Designing a minibinder against a Streptomyces arylamine N-acetyltransferase family protein

The target is an arylamine N-acetyltransferase family protein from Streptomyces.

Target sequence: MLSASKTQQYLRRLGLPAPRAPSVAGLFALHRAHVEQVPYETLEIQLGRPTTVDPYESADRIMRGRGGYCYHLNGAFATLLTTLGYEVQWHVAGLQPDAGMPAGANGNHVALTVECEGRTWFADVGLADALHEPMPLREGTYQQGLMTFGLRPSAAEPGGWRFDHDPKDPSREWTS

Starting binder: MRRLYFVPIRPDEMDARFVVDYEDLLEAFVEAVERILENRDPGSPYFRRFRRQQMQAIEEALR

The two are predicted to dock like this:
């Protein structure tokens, strides 16, 4: 849990007022602000300055004006959401680079879901070019700006999901 | 095409399941930058904000 002082600092970093209680509108505002204000960056790798992926360390770096990569971004965001009273579930994830072969959730990424107002929301602020806002954790095709996303249950792991990010191939769209 | 598989994990298992590979993270960043540059109008507010944020991140990292 973040302290009240650090929570206020994080919200100021996002350019947001202190929300009072969890809501879908609040979740969307937090997600949008996070992706708009906190950059995906790998600069500590390039500068030879190792970090941990501890979500409190990541949150402190973000509050000081830095960004991070997927573990930093989603770890810190999950910690902020939990502190604000949102019900957050962590997901181990796997970004699949190889076409045609399922890889499963091999641990090279992290993703989030949030229970809010009777619905489960898929959230991910750790991909530089993907979700701007949460989307329902439900099989279907979704549009955010120019991007078309697909979401479906996956047989690769029990209780798992597959998210498709291929805006150049409309034949992979999911039907409602 | 990019796929992301994800499955629930308990908080006490998080560190054991994450595989941090710096080469993969750097490649993911380069790919994301290239996709943003290819799919955005250079004069758009989104592209200008992204560029400004990256410059500010660099300045902060070198402080």
């Amino acid at each position: 849990m973040l302290s009240a002082s650090k929570t206020q600092q994080y919200l100021r970093r996002l350019g947001l007022p202190a929300p009072r209680a969890p809501s879908v509108a609040g979740l969307f505002a937090l997600h949008r602000a996070h992706v708009e204000q906190v950059p995906y960056e790998t600069l500590e790798i390039q500068l030879g300055r190792p970090t941990t992926v501890d979500p409190y360390e990541s949150a402190d770096r973000i509050m000081r004006g830095r960004g991070g990569y997927c573990y930093h971004l989603n770890g810190a965001f999950a910690t902020l959401l939990t502190t604000l009273g949102y019900e957050v579930q962590w997901h181990v994830a796997g970004l699949q680079p190889d076409a045609g072969m399922p890889a499963g959730a091999n641990g090279n990424h992290v993703a989030l879901t949030v229970e809010c107002e009777g619905r489960t929301w898929f959230a991910d602020v750790g991909l530089a070019d993907a979700l701007h806002e949460p989307m329902p954790l439900r099989e279907g095709t979704y549009q955010q700006g120019l991007m078309t996303f697909g979401l479906r249950p996956s047989a690769a792991e029990p209780g798992g999901w597959r998210f498709d990010h291929d805006p150049k191939d409309p034949s992979r769209e999911w039907t409602s | 095409m990019r796929r992301l598989y994800f499955v629930p994990i308990r908080p006490d298992e998080m560190d054991a399941r994450f595989v941090v590979d710096y080469e993969d993270l750097l490649e993911a960043f380069v790919e994301a930058v290239e996709r943003i540059l290819e799919n955005r109008d250079p004069g758009s507010p989104y592209f200008r904000r992204f560029r400004r944020q990256q410059m500010q991140a660099i300045e902060e990292a070198l402080r």

Every structure and binding outcome here comes from prediction, and none has been measured.

Trial 1. D21A is predicted to weaken binding. The binder's D21 makes no lasting contact with the target, yet with alanine there the complex can no longer be modelled with confidence. The aspartate sits just before the binder's second helix, where it could cap the helix, so the loss may be structural. The starting design stays.

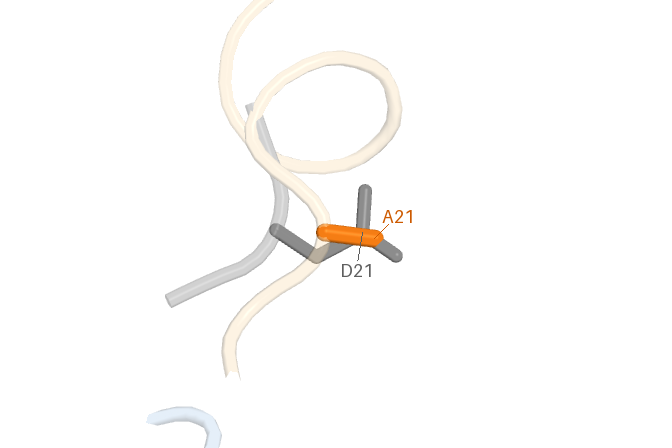
Close-up of D21A, with no target residue near enough to draw; in all close-ups the old side chain is gray, the new one orange and target residues blue. Only one of the repeated predictions is pictured each time, with dashes for its possible hydrogen bonds; some don't hold up in repeat predictions, and the text doesn't count them.

Trial 2. Relative to the starting design, R40Y makes the predicted interaction much stronger. The arginine, in the loop after the binder's second helix, has no stable partner, whereas the tyrosine lies against the target's L146 and M147. An aromatic ring plausibly covers this greasy patch better than a flexible, charged chain can. The binder's F29 also picks up the target's A128. R40Y is carried forward.

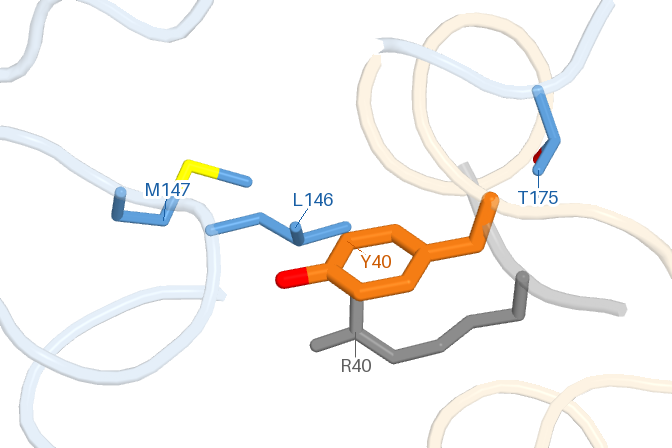
R40Y with the target's L146, M147 and T175.

Trial 3. The model estimates that F29H sharply diminishes binding. From the binder's second helix, the phenylalanine rests against the target's Y40, T42 and A128. Histidine keeps only the first of these and shifts toward the target's Y69 and C70. The smaller, more polar ring is probably a poor substitute in a site that offers mostly nonpolar packing, so F29 stays.

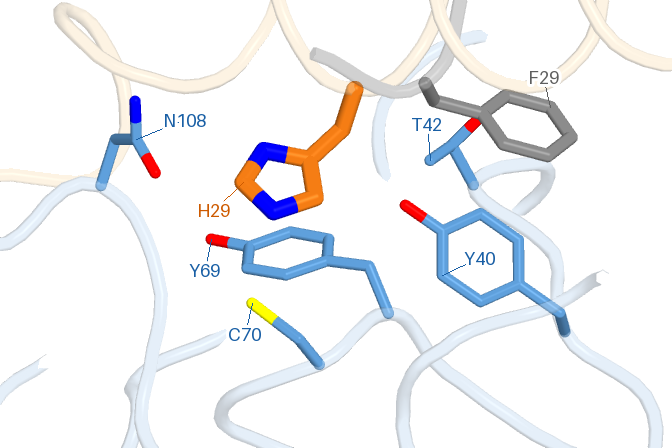
F29H, with the old binder laid onto the new pose, beside the target's Y40, T42, Y69, C70 and N108.

Trial 4. R17S+L26F is expected to weaken binding considerably. In the binder's first helix, serine gives up the arginine's contact with the target's V92. In the second, L26 touches the target's T42, I45 and Q46, while the bulkier phenylalanine reaches only Q46. The binder loop between these helices suffers too, as V19 loses its backbone hydrogen bonds to the target's Y71 and G107. Either mutation could be responsible, and neither is kept.

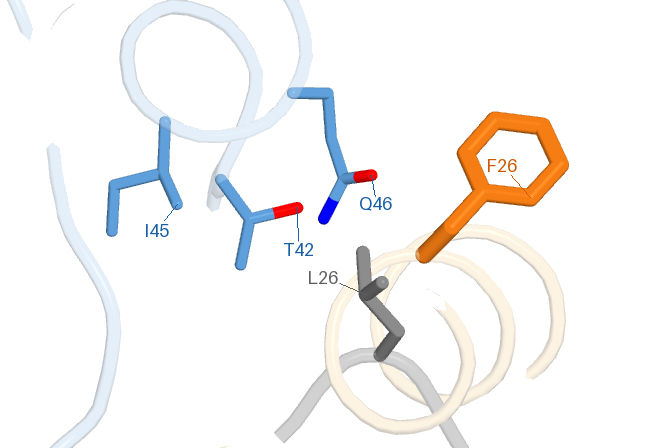
L26F with the target's T42, I45 and Q46.

Trial 5. Compared with the best design so far, P8S makes the modelled interaction weaker. The proline ends the binder's N-terminal strand and sits against the target's Q89 and H91. Serine retains Q89 but trades the packing against H91 for a backbone hydrogen bond. That bond may not make up for the ring's snug fit and its restraint on the backbone. P8 stays.

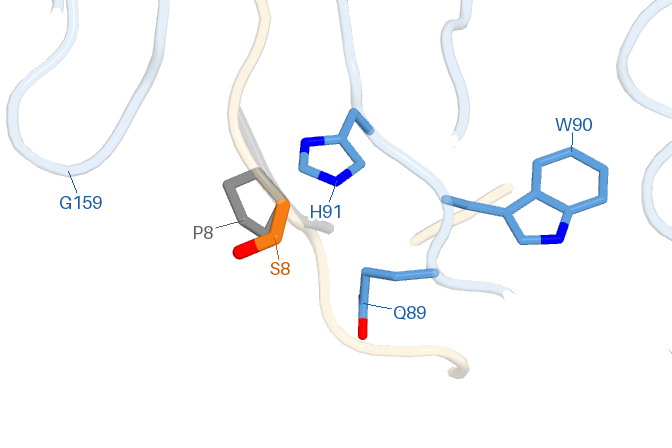
P8S with the target's Q89, W90, H91 and G159.

Trial 6. By the model's estimate, L25M leaves binding about unchanged. The leucine, in the binder's second helix, contacts the target's I45 and Y69. Methionine leaves I45, extends along the target's Y69, C70 and Y71, and makes a backbone hydrogen bond to the target's Y40. This looks like an even exchange between two hydrophobic side chains, and the leucine is retained.

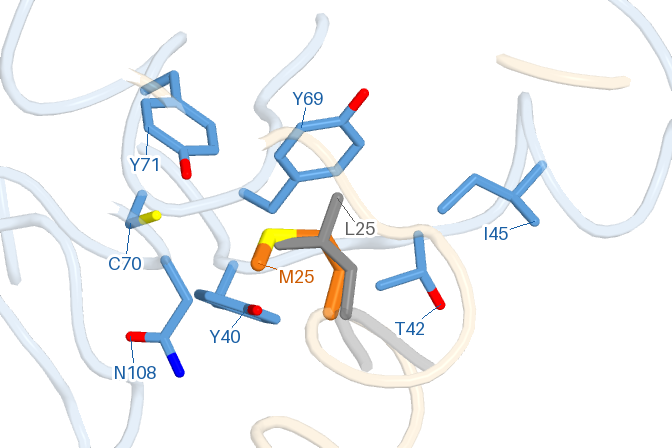
L25M with the target's Y40, I45, Y69, C70 and Y71.

Trial 7. N39E weakens predicted binding. At the end of the binder's second helix, the asparagine touches the target's M147, while glutamate contacts the target's P167 instead. It gains no salt bridge, so the likely cost is an unpaired charge together with less coverage of M147. The mutation is dropped.

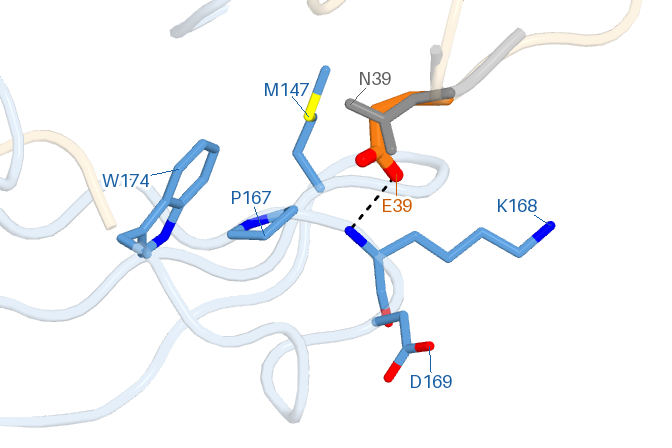
N39E with the target's M147, P167, K168, D169 and W174.

Trial 8. Against the best design so far, R2Y+V7T makes the computed interaction stronger. Both positions lie in the binder's strand and keep their backbone hydrogen bonds, to the target's H165 and V92 respectively. Y2 replaces the arginine's salt bridge to the target's D129 with a hydrogen bond, and adds the target's P97, L127 and F163 to the existing contacts with L95 and H165. Tyrosine seems well matched to a hydrophobic recess with an acidic rim. T7 leaves the target's G160 but hydrogen-bonds to the backbone of P158, which a valine side chain cannot do. The credit cannot be divided, and both mutations are carried forward.

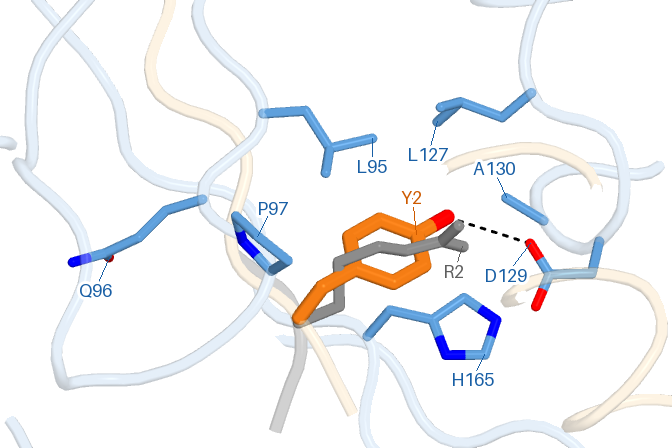
R2Y with the target's L95, P97, L127, D129 and H165.

Trial 9. The model predicts that Y5E+I9M greatly diminishes binding. Y5, in the middle of the binder's strand, spreads across the target's Q96, A103, G104, S154, A156 and R162 and hydrogen-bonds to Q96. Glutamate keeps only G104, R162 and a hydrogen bond to S154, and forms no salt bridge with the arginine. Just past the strand, M9 touches the same target residues as I9, namely W90, H91 and V92. The lost aromatic surface is the more visible change, but the methionine may contribute as well. Both are discarded.

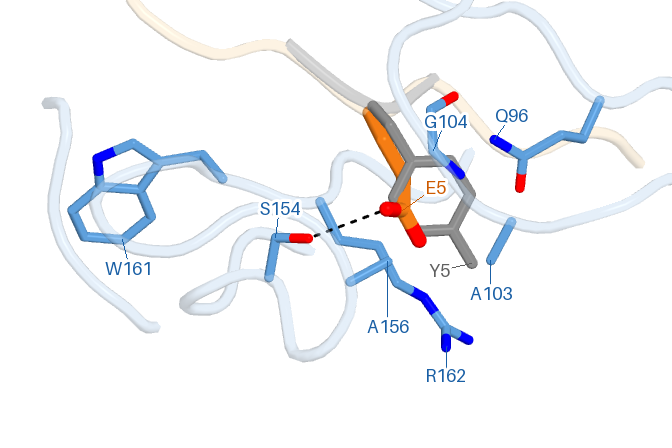
Y5E with the target's Q96, A103, G104, S154, A156 and R162.

Trial 10. I9M+Q53H is predicted to weaken binding markedly. The binder's M9 again preserves the contacts with the target's W90, H91 and V92. In the binder's third helix, Q53 hydrogen-bonds to the backbone of the target's V35 and E36, whereas histidine here merely leans on the target's P39. Losing those bonds could explain the result, although this pair alone cannot establish that. Neither mutation is kept.

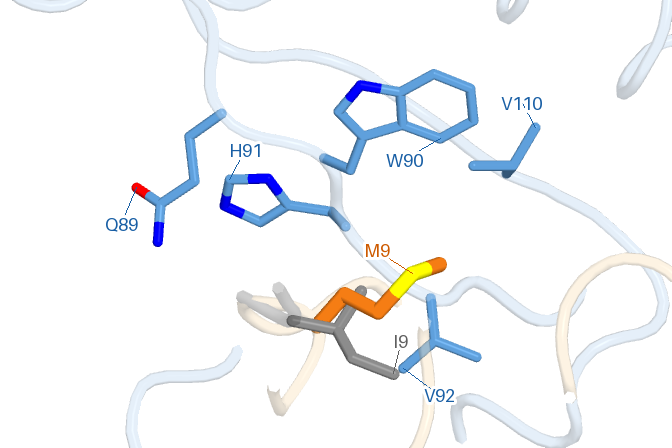
I9M with the target's Q89, W90, H91, V92 and V110.

Trial 11. Relative to the best design so far, Y5E+R17Y makes the predicted interaction weaker. The binder's E5 gives up the same contacts as in trial 9. Y17 still touches the target's V92 but lacks the arginine's hydrogen bond to the backbone of the target's A105. Both designs with Y5E lose ground, which suggests that the ring matters, though the mutation is never tested alone. The pair is dropped.

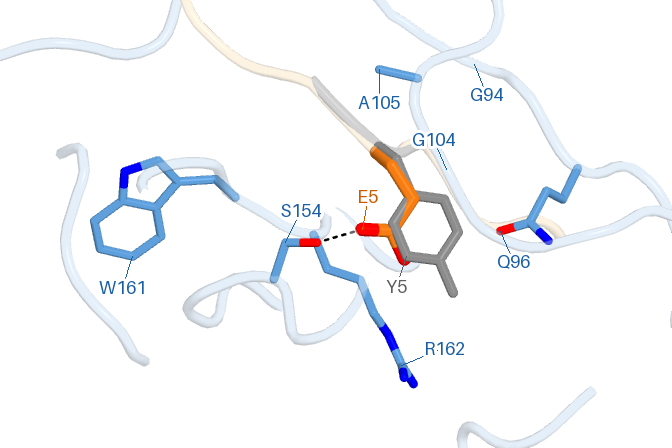
Y5E with the target's G94, Q96, G104, S154 and R162.

Trial 12. The model estimates that F6R+I58R severely diminishes binding, and it cannot place this binder reliably. In the best design so far, F6 projects from the binder's strand into a largely hydrophobic pocket lined by the target's H91, A93, A111, F122, L137, L151 and W161. I58, in the third helix, lies against the target's L43. Burying a charge in the F6 pocket should be especially costly, but both mutations put arginine against nonpolar surface and their effects cannot be separated. Both are discarded.

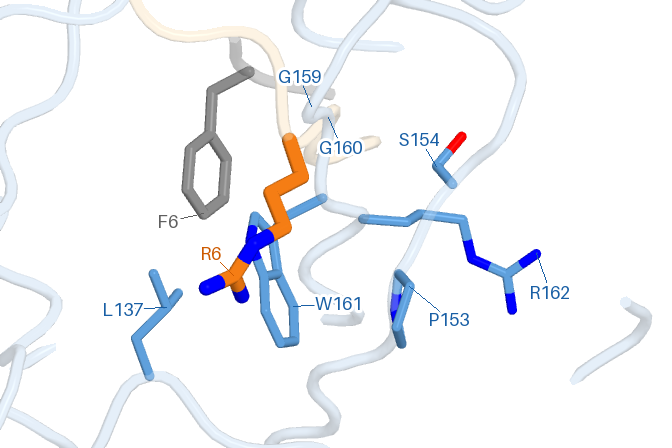
F6R, with the variant laid onto the earlier design's pose, beside the target's L137, P153, S154, W161 and R162.

Trial 13. M14L+L26H substantially weakens computed binding. In the binder's first helix, L14 keeps the methionine's contact with the target's W90 and adds Y71 and V92. H26, however, only grazes the target's T42 and Q46 and loses I45. With trial 4, this hints that position 26 prefers an aliphatic side chain to a ring, though a second mutation is present each time. The binder's V19 also loses its hydrogen bond to the target's Y71 again. Neither mutation is carried forward.

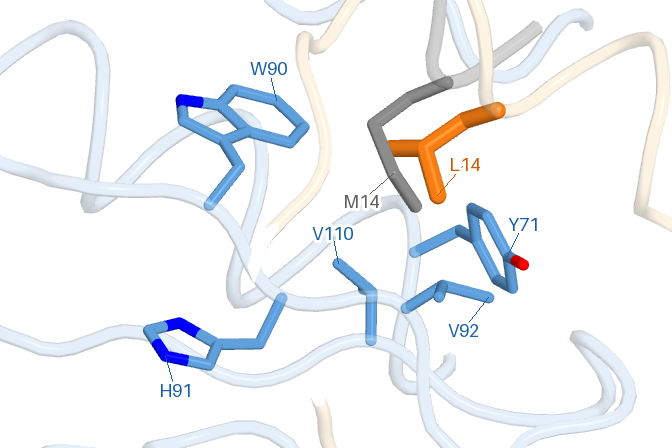
M14L with the target's Y71, W90, H91, V92 and V110.

Trial 14. Compared with the best design so far, Q53H alone makes the modelled interaction much weaker. This time the binder's histidine does hydrogen-bond to the target's backbone, at E36 and Q37, and it touches Q37 and P39. As in trial 10, though, the bond to the target's V35 is gone. Glutamine's flexible amide may fit this stretch of backbone in a way that a rigid ring cannot. Q53H is thus enough to account for trial 10, leaving the effect of I9M unresolved. Q53 stays.

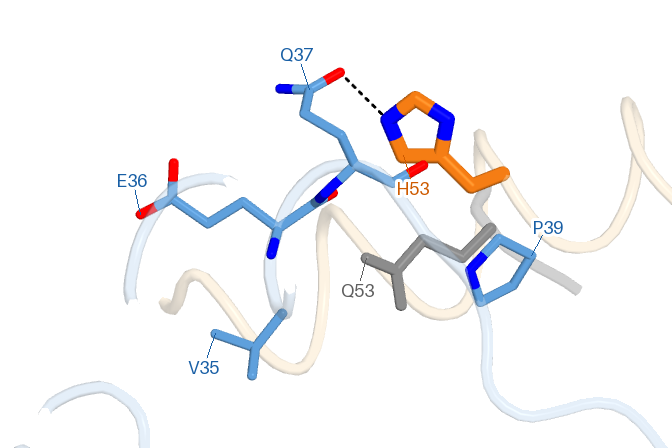
Q53H with the target's V35, E36, Q37 and P39.

Trial 15. The model predicts that Y2A+T7V diminishes binding. The binder's A2 retains the backbone pairing with the target's H165 but vacates the recess around L95, P97, L127 and F163 and loses the hydrogen bond to D129. Restoring valine at position 7 removes the bond to the target's P158. Backbone pairing alone apparently cannot replace what these side chains supply, though their shares remain unknown. Y2 and T7 stay.

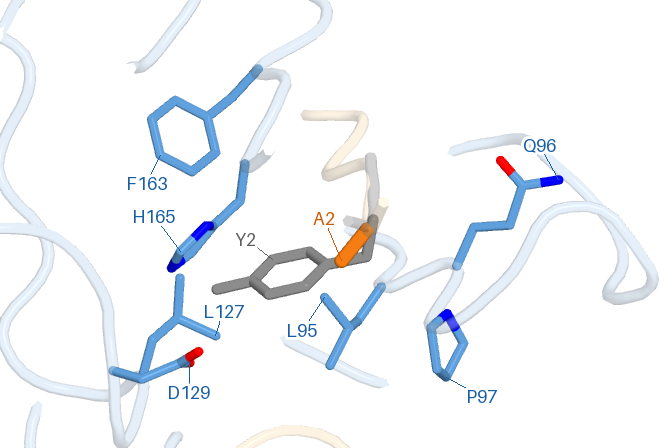
Y2A with the target's L95, P97, L127, D129, F163 and H165.

Trial 16. A28Q has essentially no effect on predicted binding. The alanine, in the binder's second helix, has no steady partner, and glutamine reaches the backbone of the target's N108 with a hydrogen bond. Meanwhile, the binder's F29 and A32 lose touch with the target's A128 and D129, which may cancel the gain. The alanine is retained.

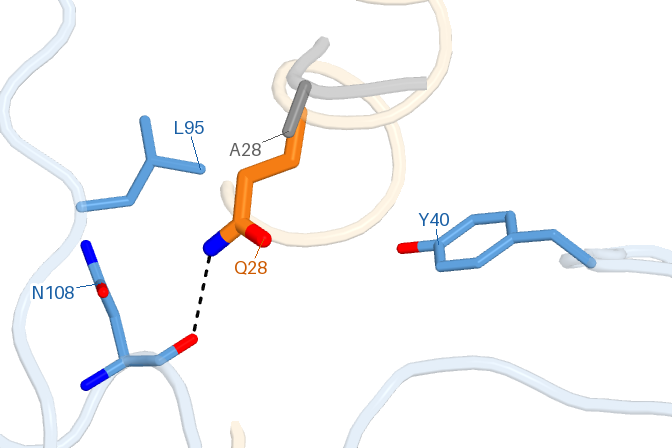
A28Q with the target's Y40, L95 and N108.

Trial 17. Against the best design so far, A57F+E60R makes the expected interaction far weaker. Both sit in the binder's third helix. A57 fits against the target's P39 and E41, while phenylalanine leaves P39 for L43, perhaps because it is too large for the original spot. E60 only brushes the target's R64, G65 and R66, and R60 makes no stable contact, possibly repelled by those arginines. Crowding and charge are both plausible causes, and the pair is dropped.

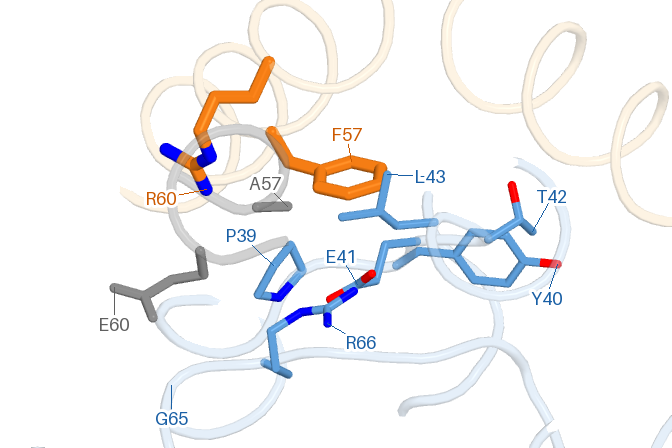
A57F+E60R with the target's P39, E41, L43, G65 and R66.

Trial 18. The model estimates that T7N+P8L strongly diminishes binding. At the end of the binder's strand, N7 keeps the hydrogen bonds to the target's V92 and P158 while moving from E157 to G160. L8 keeps the target's H91 and adds Q89 and a backbone hydrogen bond to H91. These contacts do not explain the drop. As in trial 5, removing the proline may loosen the backbone, but the asparagine could also contribute. Neither is kept.

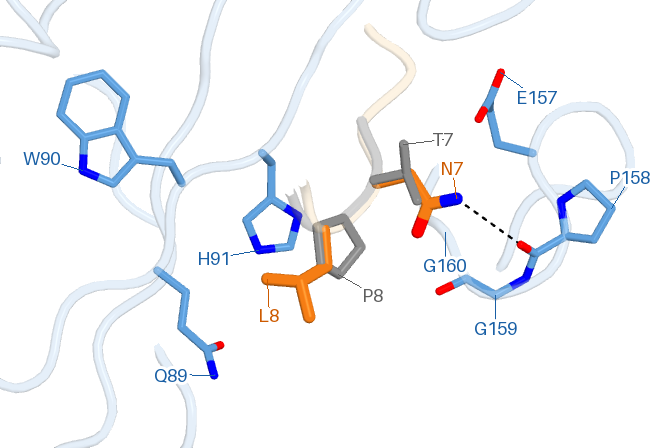
T7N+P8L with the target's Q89, H91, E157, P158 and G160.

The best design overall comes from trial 8 and carries R2Y+V7T+R40Y. It is predicted to bind far better than the starting design, and its interface is modelled with confidence.

Final binder: MYRLYFTPIRPDEMDARFVVDYEDLLEAFVEAVERILENYDPGSPYFRRFRRQQMQAIEEALR

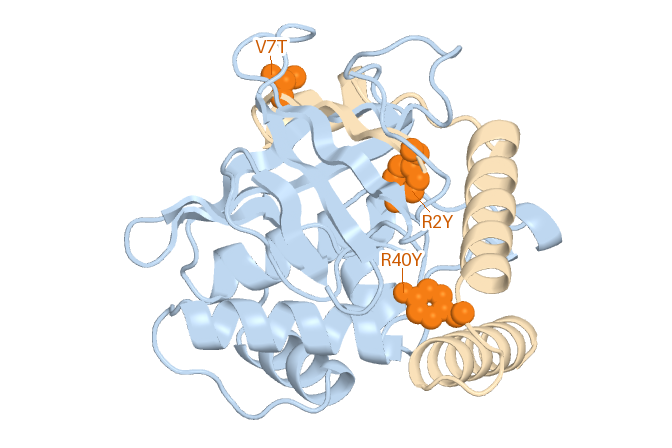
The whole final complex, with the target pale blue, the binder pale orange and the side chains that differ from the start shown as orange spheres.

The predictions favor a binder whose N-terminal strand pairs with the target's backbone on both sides, along W90 to Q96 and W161 to H165. On that strand they favor tyrosine at position 2 near the target's L95 and D129, an aromatic ring at 5, phenylalanine in the hydrophobic pocket at 6, threonine at 7 and proline at 8. The evidence for positions 2, 5, 6 and 7 rests on paired mutations and modelled contacts.

Beyond the strand, the clearest preferences are the binder's Y40 over the target's L146 and M147, its F29 against the target's Y40 and T42, and its Q53 bonded to the backbone of the target's V35 and E36. Binder position 25 accepts leucine or methionine, and 28 accepts alanine or glutamine. More tentatively, 26 favors leucine, 57 a small residue and 58 a hydrophobic one. The predictions argue against charges on nonpolar patches, histidine at 29 or 53, and removing D21 just because it makes no steady contact with the target. They also show that a new hydrogen bond need not help when packing is lost along with it.